# Mutating a helical minibinder against a PRD domain

The target is a PRD domain-containing protein from Loigolactobacillus rennini, and the sequence used may cover just one of its domains. The binding site spans several helices and a loop region, with hydrophobic side chains set among polar and charged ones. Every structure and binding effect described here is inferred by computation, not observed in an experiment.

Target sequence: MTNDDIMASPDIKKMIADAKYPSRTKQVFNFTLIEMKKKQLRPTHTQLLVLANHLSEMVTRSNEHQQLTAVDPKLFDQVSRSAMEIAEKVTNKIGDLAESEKYVLSIHFEAAKQKA

Starting binder: QKSLEEKIEELEEALLSYRNVAARMSYGKRNFLKSVKRYKKENGDSEEEIEKFEKEVEEVYDSLIELLKMQFEKYIEKKQ

Computed backbone of the complex, before any changes:
């Protein structure tokens, strides 16, 4: 399944259309798919829906200048390097986010690695 | 004594982080499912199809929370 097929999926399109910031959420989701493919992650369709919803929430926090509550970084020491690298790139792509965002987001990518 | 107080504070901080992240995931799940289930019902999905979809989504969120729980358990299991 190509990234274009994923973006065309009715479920994904509906989730993005319902986002508070649809255009930006779409751009971020597409960027995230590219980065996941570079690391050879193979998320399920349902994992992609859950991820898209989370990215929509991150975009909203960025646009509205809301900061996610701080987290203890040591809770994420066992997250793989590749999962954290994707999380950092995506968080930086969105911008204006608390550092906690990359840690929380990294769990989504780590779970996609283990499911495969 | 000071070392004990530091250990307690570290555990409390880690526990609070775990609880906050898990709560946010649960909140996101609830809001996502509410919206998407309504959409699927209005578009003619059967109740069986909607239940299967809901179960799949809950399993994904459960795996995220379980992964976070495992991280917390490893944090409190110090090997020295």
């Amino acid at each position: 399944m190509t990234n274009d097929d994923i973006m065309a999926s009715p479920d994904i399109k509906k989730m993005i259309a319902d986002a508070k910031y649809p255009s930006r959420t779409k751009q971020v989701f597409n960027f995230t798919l590219i980065e996941m493919k570079k690391k050879q992650l193979r998320p399920t369709h349902t994992q992609l829906l859950v991820l898209a919803n989370h990215l929509s929430e991150m975009v909203t926090r960025s646009n509205e200048h809301q900061q996610l509550t701080a987290v203890d970084p040591k809770l994420f020491d066992q997250v793989s390097r590749s999962a954290m690298e994707i999380a950092e790139k995506v968080t930086n792509k969105i911008g204006d986010l608390a550092e906690s965002e990359k840690y929380v987001l990294s769990i989504h990518f780590e779970a996609a690695k283990q499911k495969a | 004594q000071k070392s004990l107080e530091e250990k307690i504070e570290e555990l409390e901080e880690a526990l609070l982080s775990y609880r906050n992240v898990a709560a946010r995931m649960s909140y996101g799940k609830r809001n996502f499912l509410k919206s998407v289930k309504r959409y699927k019902k209005e578009n003619g999905d059967s109740e069986e199809e909607i239940e299967k979809f809901e179960k799949e989504v809950e399993e994904v969120y459960d795996s995220l929370i379980e992964l976070l729980k495992m991280q917390f358990e490893k944090y409190i299991e110090k090997k020295q």

The binder has 80 residues and meets the target with two helices. The first runs from target D72 past V104 to M15 and K14. The second returns past target T46, V50 and I107 to L75 and Q78. Mutations always refer to the binder, and each candidate is built on the running best and compared with it.

## S17R+F32E+L67V+F72V

This candidate is predicted to diminish binding. On the first helix, R17 lies against target D72 and L75 but lacks the serine's hydrogen bond to the D72 backbone. E32 gives up target L49 and brings a charge beside M15 and V50, a mostly nonpolar setting. On the second helix, V67 keeps the leucine's partners, while V72 no longer reaches target L75. Several of these changes could be costly, and their effects cannot be separated.

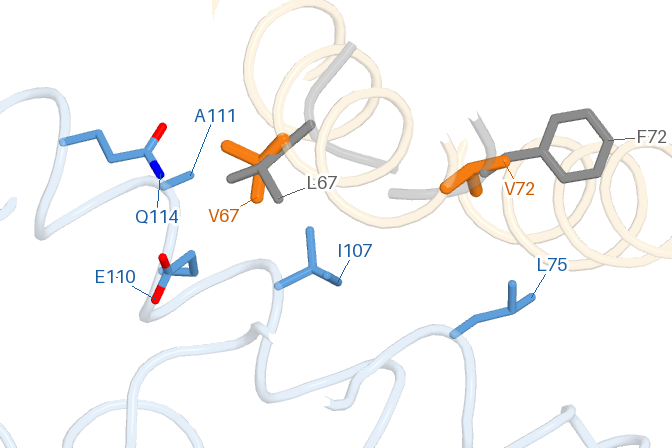
L67V and F72V near target L75, I107, E110 and A111, with old side chains in gray, new ones in orange and target residues in blue. In every panel, a dashed line is a polar contact in that particular model; the text goes by what most predictions agree on, which may be fewer bonds.

## S63D

Predicted affinity is essentially unchanged. S63, on the second helix, has no lasting target contact, whereas aspartate forms a salt bridge with target K115. The cost of shedding water may cancel what the charge pair gains.

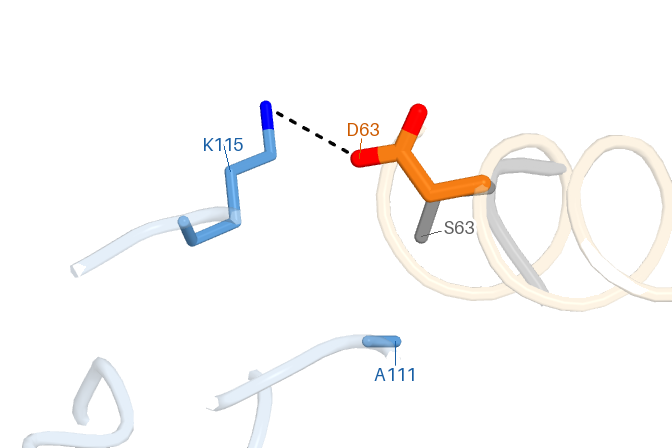
S63D beside target A111 and K115.

## G28D

The modelled interaction gets stronger, and G28D enters the running best. The glycine, on the first helix, only grazes target N53 and E57, and the aspartate only grazes N53 and H54. Elsewhere, binder Q71 gains contact with target L75. These small shifts do not clearly explain the gain, though replacing a flexible glycine may steady the helix.

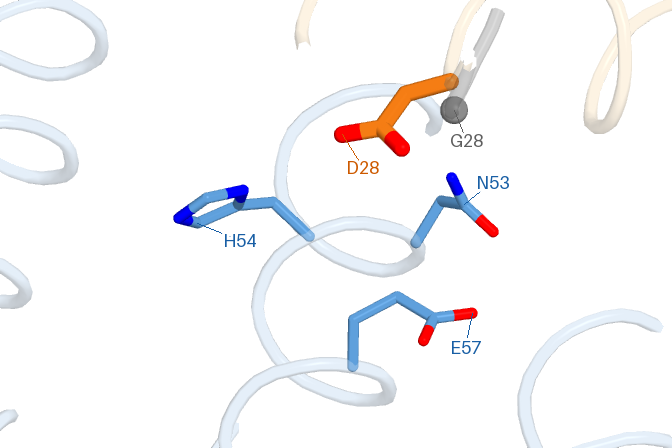
G28D with target N53, H54 and E57.

## E13Q

E13Q leaves predicted binding about where it was. It removes a negative charge on the first helix near the similarly charged target D72, which the glutamine merely brushes. Binder Q71 also loses target L75. Any relief of repulsion brings no net benefit.

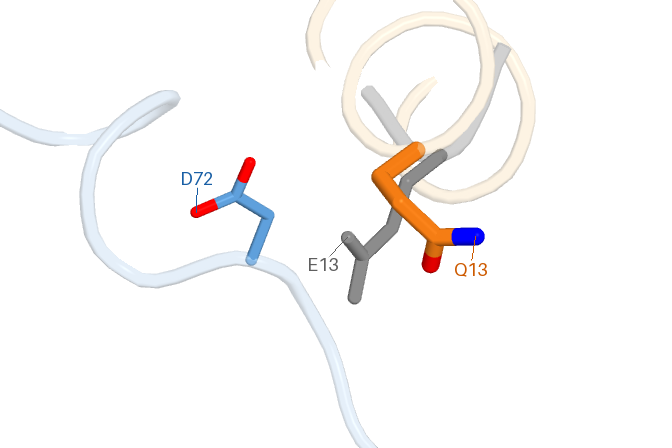
E13Q near target D72.

## K74Y

The modelled interaction holds steady. Late in the second helix, tyrosine rests against target Q78 as lysine did, suggesting that this contact does not need a positive charge.

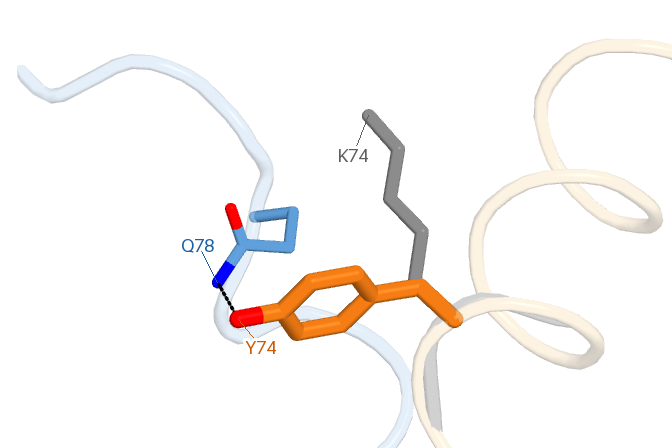
K74Y next to target Q78.

## S46T

No appreciable change in affinity is predicted. Position 46 is in the loop between the binder's helices, where neither serine nor threonine holds a contact with the target.

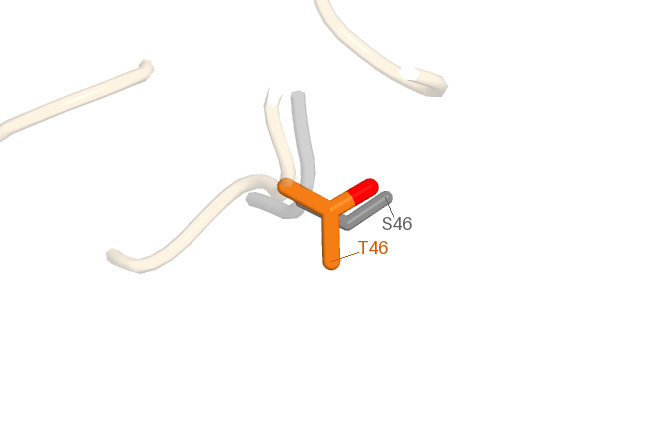
S46T, with no target residue close enough to be drawn.

## K40H

Predicted affinity stays about level. Histidine, late in the first helix, gives up the lysine's salt bridge with target D11, while a few contacts shift elsewhere. That bridge appears to contribute little.

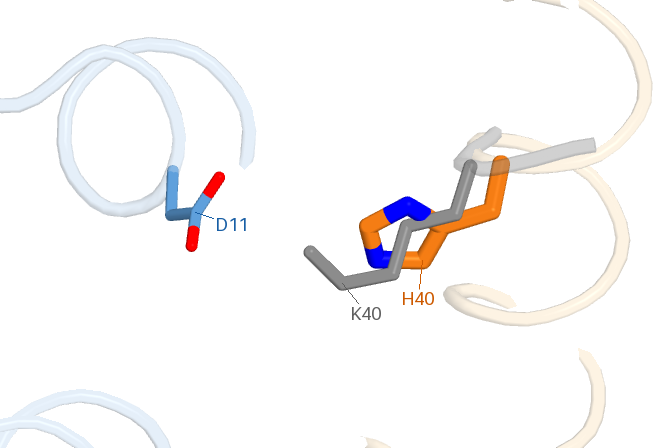
K40H and target D11.

## A14K+D28R+L67W+L68V

Predicted affinity decreases. On the first helix, K14 and R28 form salt bridges with target D72 and E57 respectively, although R28 also approaches the positive target R61. On the second, the bulky W67 leaves target A111 and spreads toward F76, Q78 and V79, while the shorter V68 loses the leucine's close fit against L75 and F76. Binder V21 also parts from target V104. Disturbed hydrophobic packing may outweigh the new charge pairs, but no single mutation can be blamed.

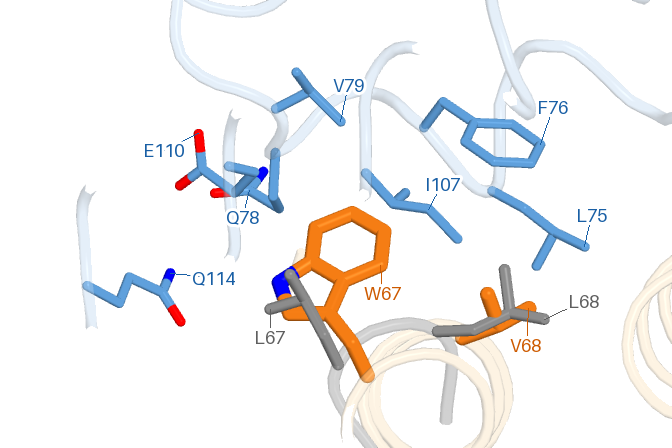
L67W and L68V among target L75, F76, Q78, V79, I107 and E110.

## V21L+R24Y+F72I+K78T

Together these make little difference to the modelled interaction. On the first helix, L21 trades target V104 for V71 and F76, and Y24 replaces a charge near target R61 with a hydrogen bond to E57. On the second, I72 keeps the phenylalanine's contact with target L75, and T78 drops a marginal one with Q78. The substitutions may each be tolerated, or their effects may cancel.

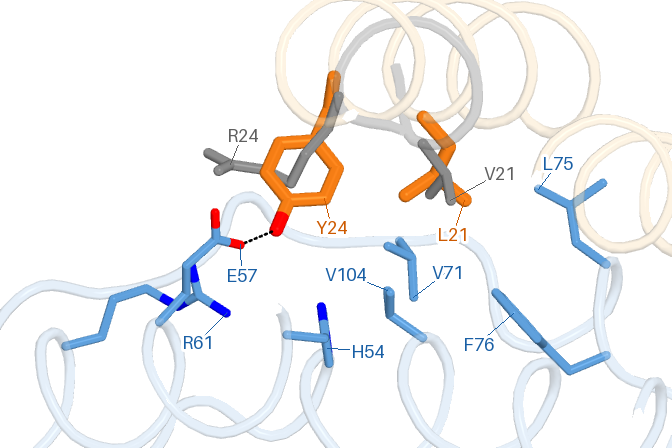
R24Y and V21L with target E57, R61, V71, F76 and V104.

## E56Y+L64F+L67H+Y75E

The modelled interaction gets much weaker. All four mutations lie on the second helix. Y56 loses the glutamate's hydrogen bond to target T46. F64 keeps target I107 and H108 and also reaches V50 and A111, possibly crowding the site. The more polar H67 abandons target I107 and E110 and hydrogen-bonds to Q114. E75 loses the tyrosine's contact with target K74 and sits near the negative D77. Poorer packing around target I107 and charge repulsion are both plausible causes.

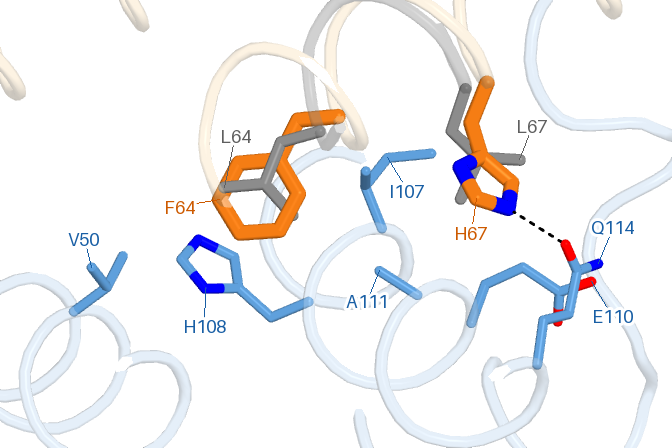
L64F and L67H with target V50, I107, H108, A111 and Q114.

## S17G

S17G is predicted to diminish binding. Serine sits against target V71 and hydrogen-bonds to the D72 backbone, whereas glycine does neither and only skims L75. Binder L68 and Q71 also lose target L75. The serine probably anchors the first helix to this target loop, and glycine may loosen the helix as well.

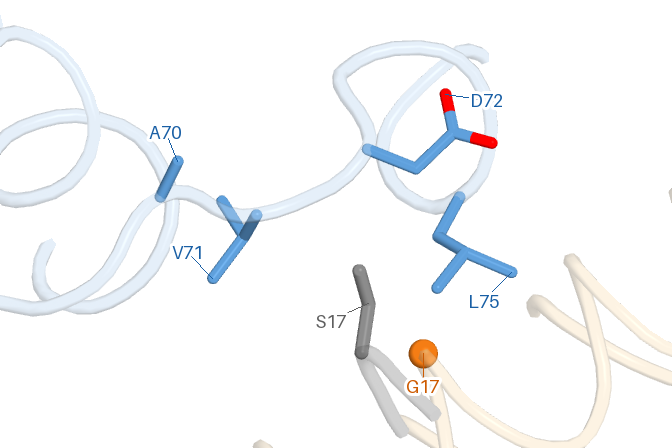
S17G beside target A70, V71, D72 and L75.

## E56Q

Predicted binding hardly moves. Glutamine loses the hydrogen bond to target T46 and retains only a faint contact, so that bond seems dispensable on its own.

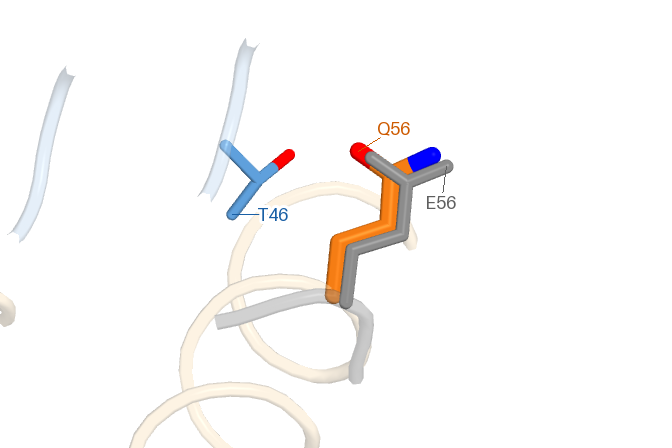
E56Q near target T46.

## K74R

This swap is neutral for predicted affinity. Arginine keeps the contact with target Q78, though binder R24 slips away from target L68. With lysine, tyrosine and arginine faring alike, binder position 74 looks permissive.

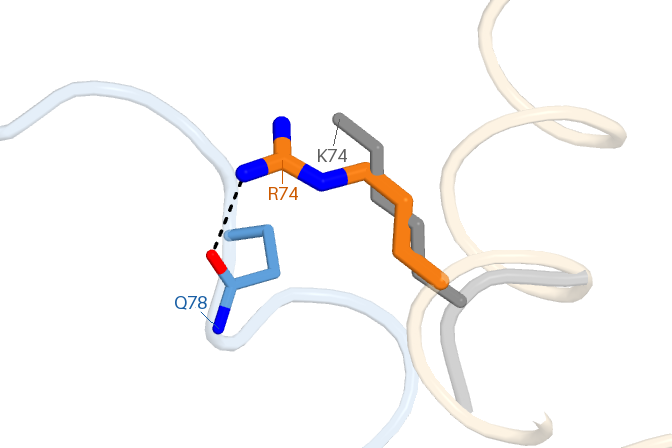
K74R next to target Q78.

## N20A

The modelled interaction is much the same. N20, on the first helix, is at the fringe of target T69, so alanine has little to lose by dropping that contact.

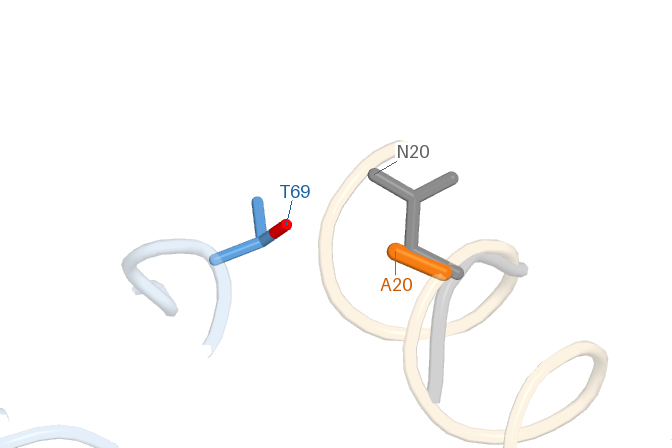
N20A near target T69.

## L64I

Predicted affinity decreases with L64I. Isoleucine still meets target I107 and H108, but binder M25 loses its contact with I107. Because isoleucine is the same size as leucine and branches nearer the backbone, the result suggests that shape matters in this hydrophobic cluster.

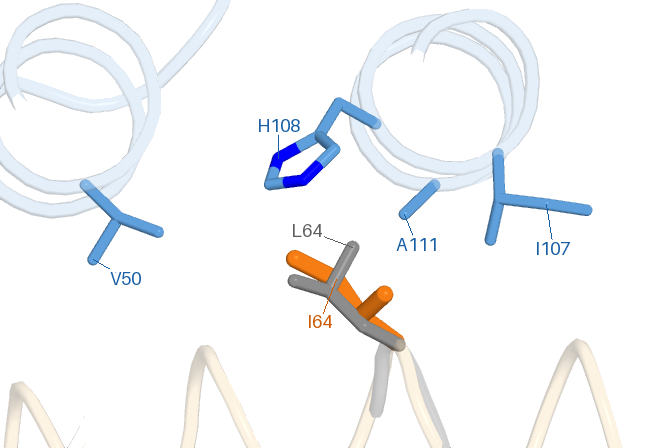
L64I among target V50, I107, H108 and A111.

## S35L+Y39L+S63T+L67V

This candidate is predicted to boost binding and becomes the running best, retaining G28D. On the first helix, L35 lightly touches target M15, D18 and N53, where serine made no lasting contact. L39 keeps the tyrosine's contact with target K14, adds a hydrogen bond to it through the binder backbone, and reaches D18. On the second helix, T63 settles against target K115, and V67 preserves the contacts with I107, E110 and A111. Binder F32 also gains target M15.

Added nonpolar surface may improve the fit, but the gain belongs to the group. L67V also appeared in the first candidate, whose predicted binding was weaker, so its own effect is unresolved.

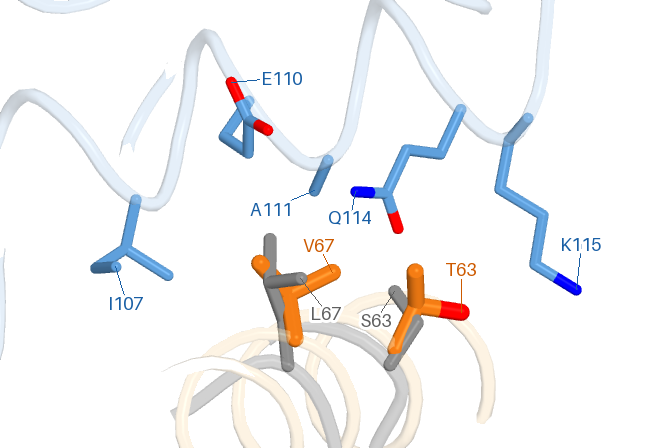
L67V and S63T with target I107, E110, A111, Q114 and K115.

## N43E+E56N+V60M+Y75W

Predicted affinity decreases sharply. E43, at the end of the first helix, moves against target K14. On the second helix, N56 loses both the hydrogen bond to target T46 and the close fit against it. M60 keeps the valine's partners, target T46, Q47 and V50, and W75 still meets target K74. The contacts do not account for so large a drop, especially as E56Q lost the same bond without a predicted cost. The larger side chains at 60 and 75 may fit poorly, but neither is tested alone.

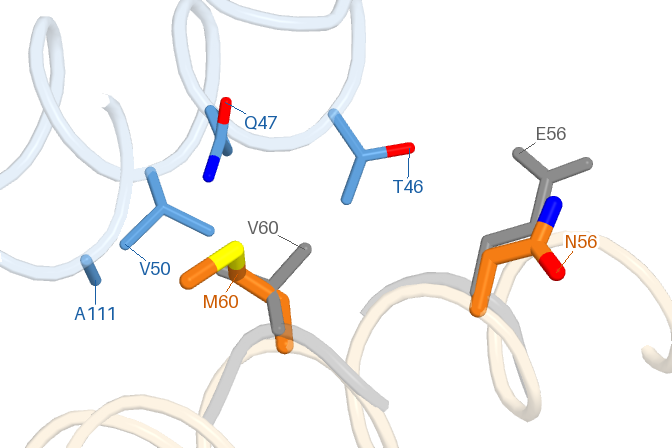
V60M and E56N with target T46, Q47, V50 and A111.

## The best design

The best design overall carries G28D+S35L+Y39L+S63T+L67V. It is predicted to bind more strongly than the starting binder, and its interface is modelled with confidence.

Final binder: QKSLEEKIEELEEALLSYRNVAARMSYDKRNFLKLVKRLKKENGDSEEEIEKFEKEVEEVYDTLIEVLKMQFEKYIEKKQ

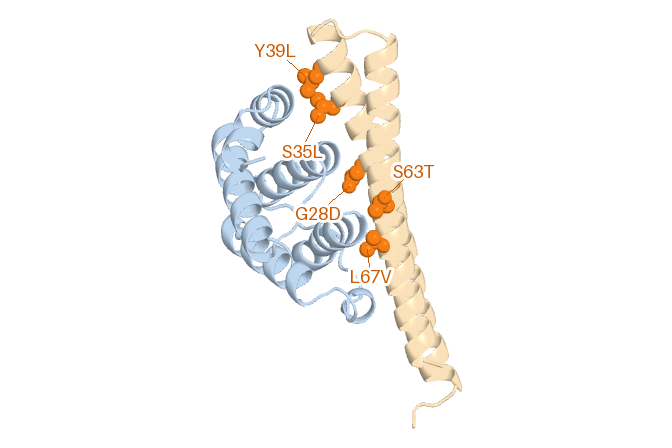
The final complex, with the target in pale blue, the binder in pale orange and side chains that differ from the start as orange spheres.

## What this target wants from a binder

The predictions favor a well-fitted hydrophobic face. Binder M25, L64, V67 and L68 gather around target I107, with leucine preferred over isoleucine at 64 and either leucine or valine compatible at 67. Binder F32, F53, V60 and Y61 cover the patch around target L49 and V50, while phenylalanine or isoleucine at 72 reaches target L75. Most of this face is inferred from contacts and grouped mutations.

Among polar positions, the predictions favor serine at 17, where it bonds to the target D72 backbone, and aspartate over glycine at 28. L35, L39, T63 and V67 are favored as a set. Binder positions 13, 20, 40, 46 and 74 accept the substitutions tried, and gaining or losing a peripheral salt bridge changes little.

The clearest mutations to avoid are S17G and L64I. More tentatively, the predictions disfavor a charge at 32, large rings at 64 or 67, valine at 68 or 72, methionine at 60 and replacing Y75, all of which were tried only in combinations.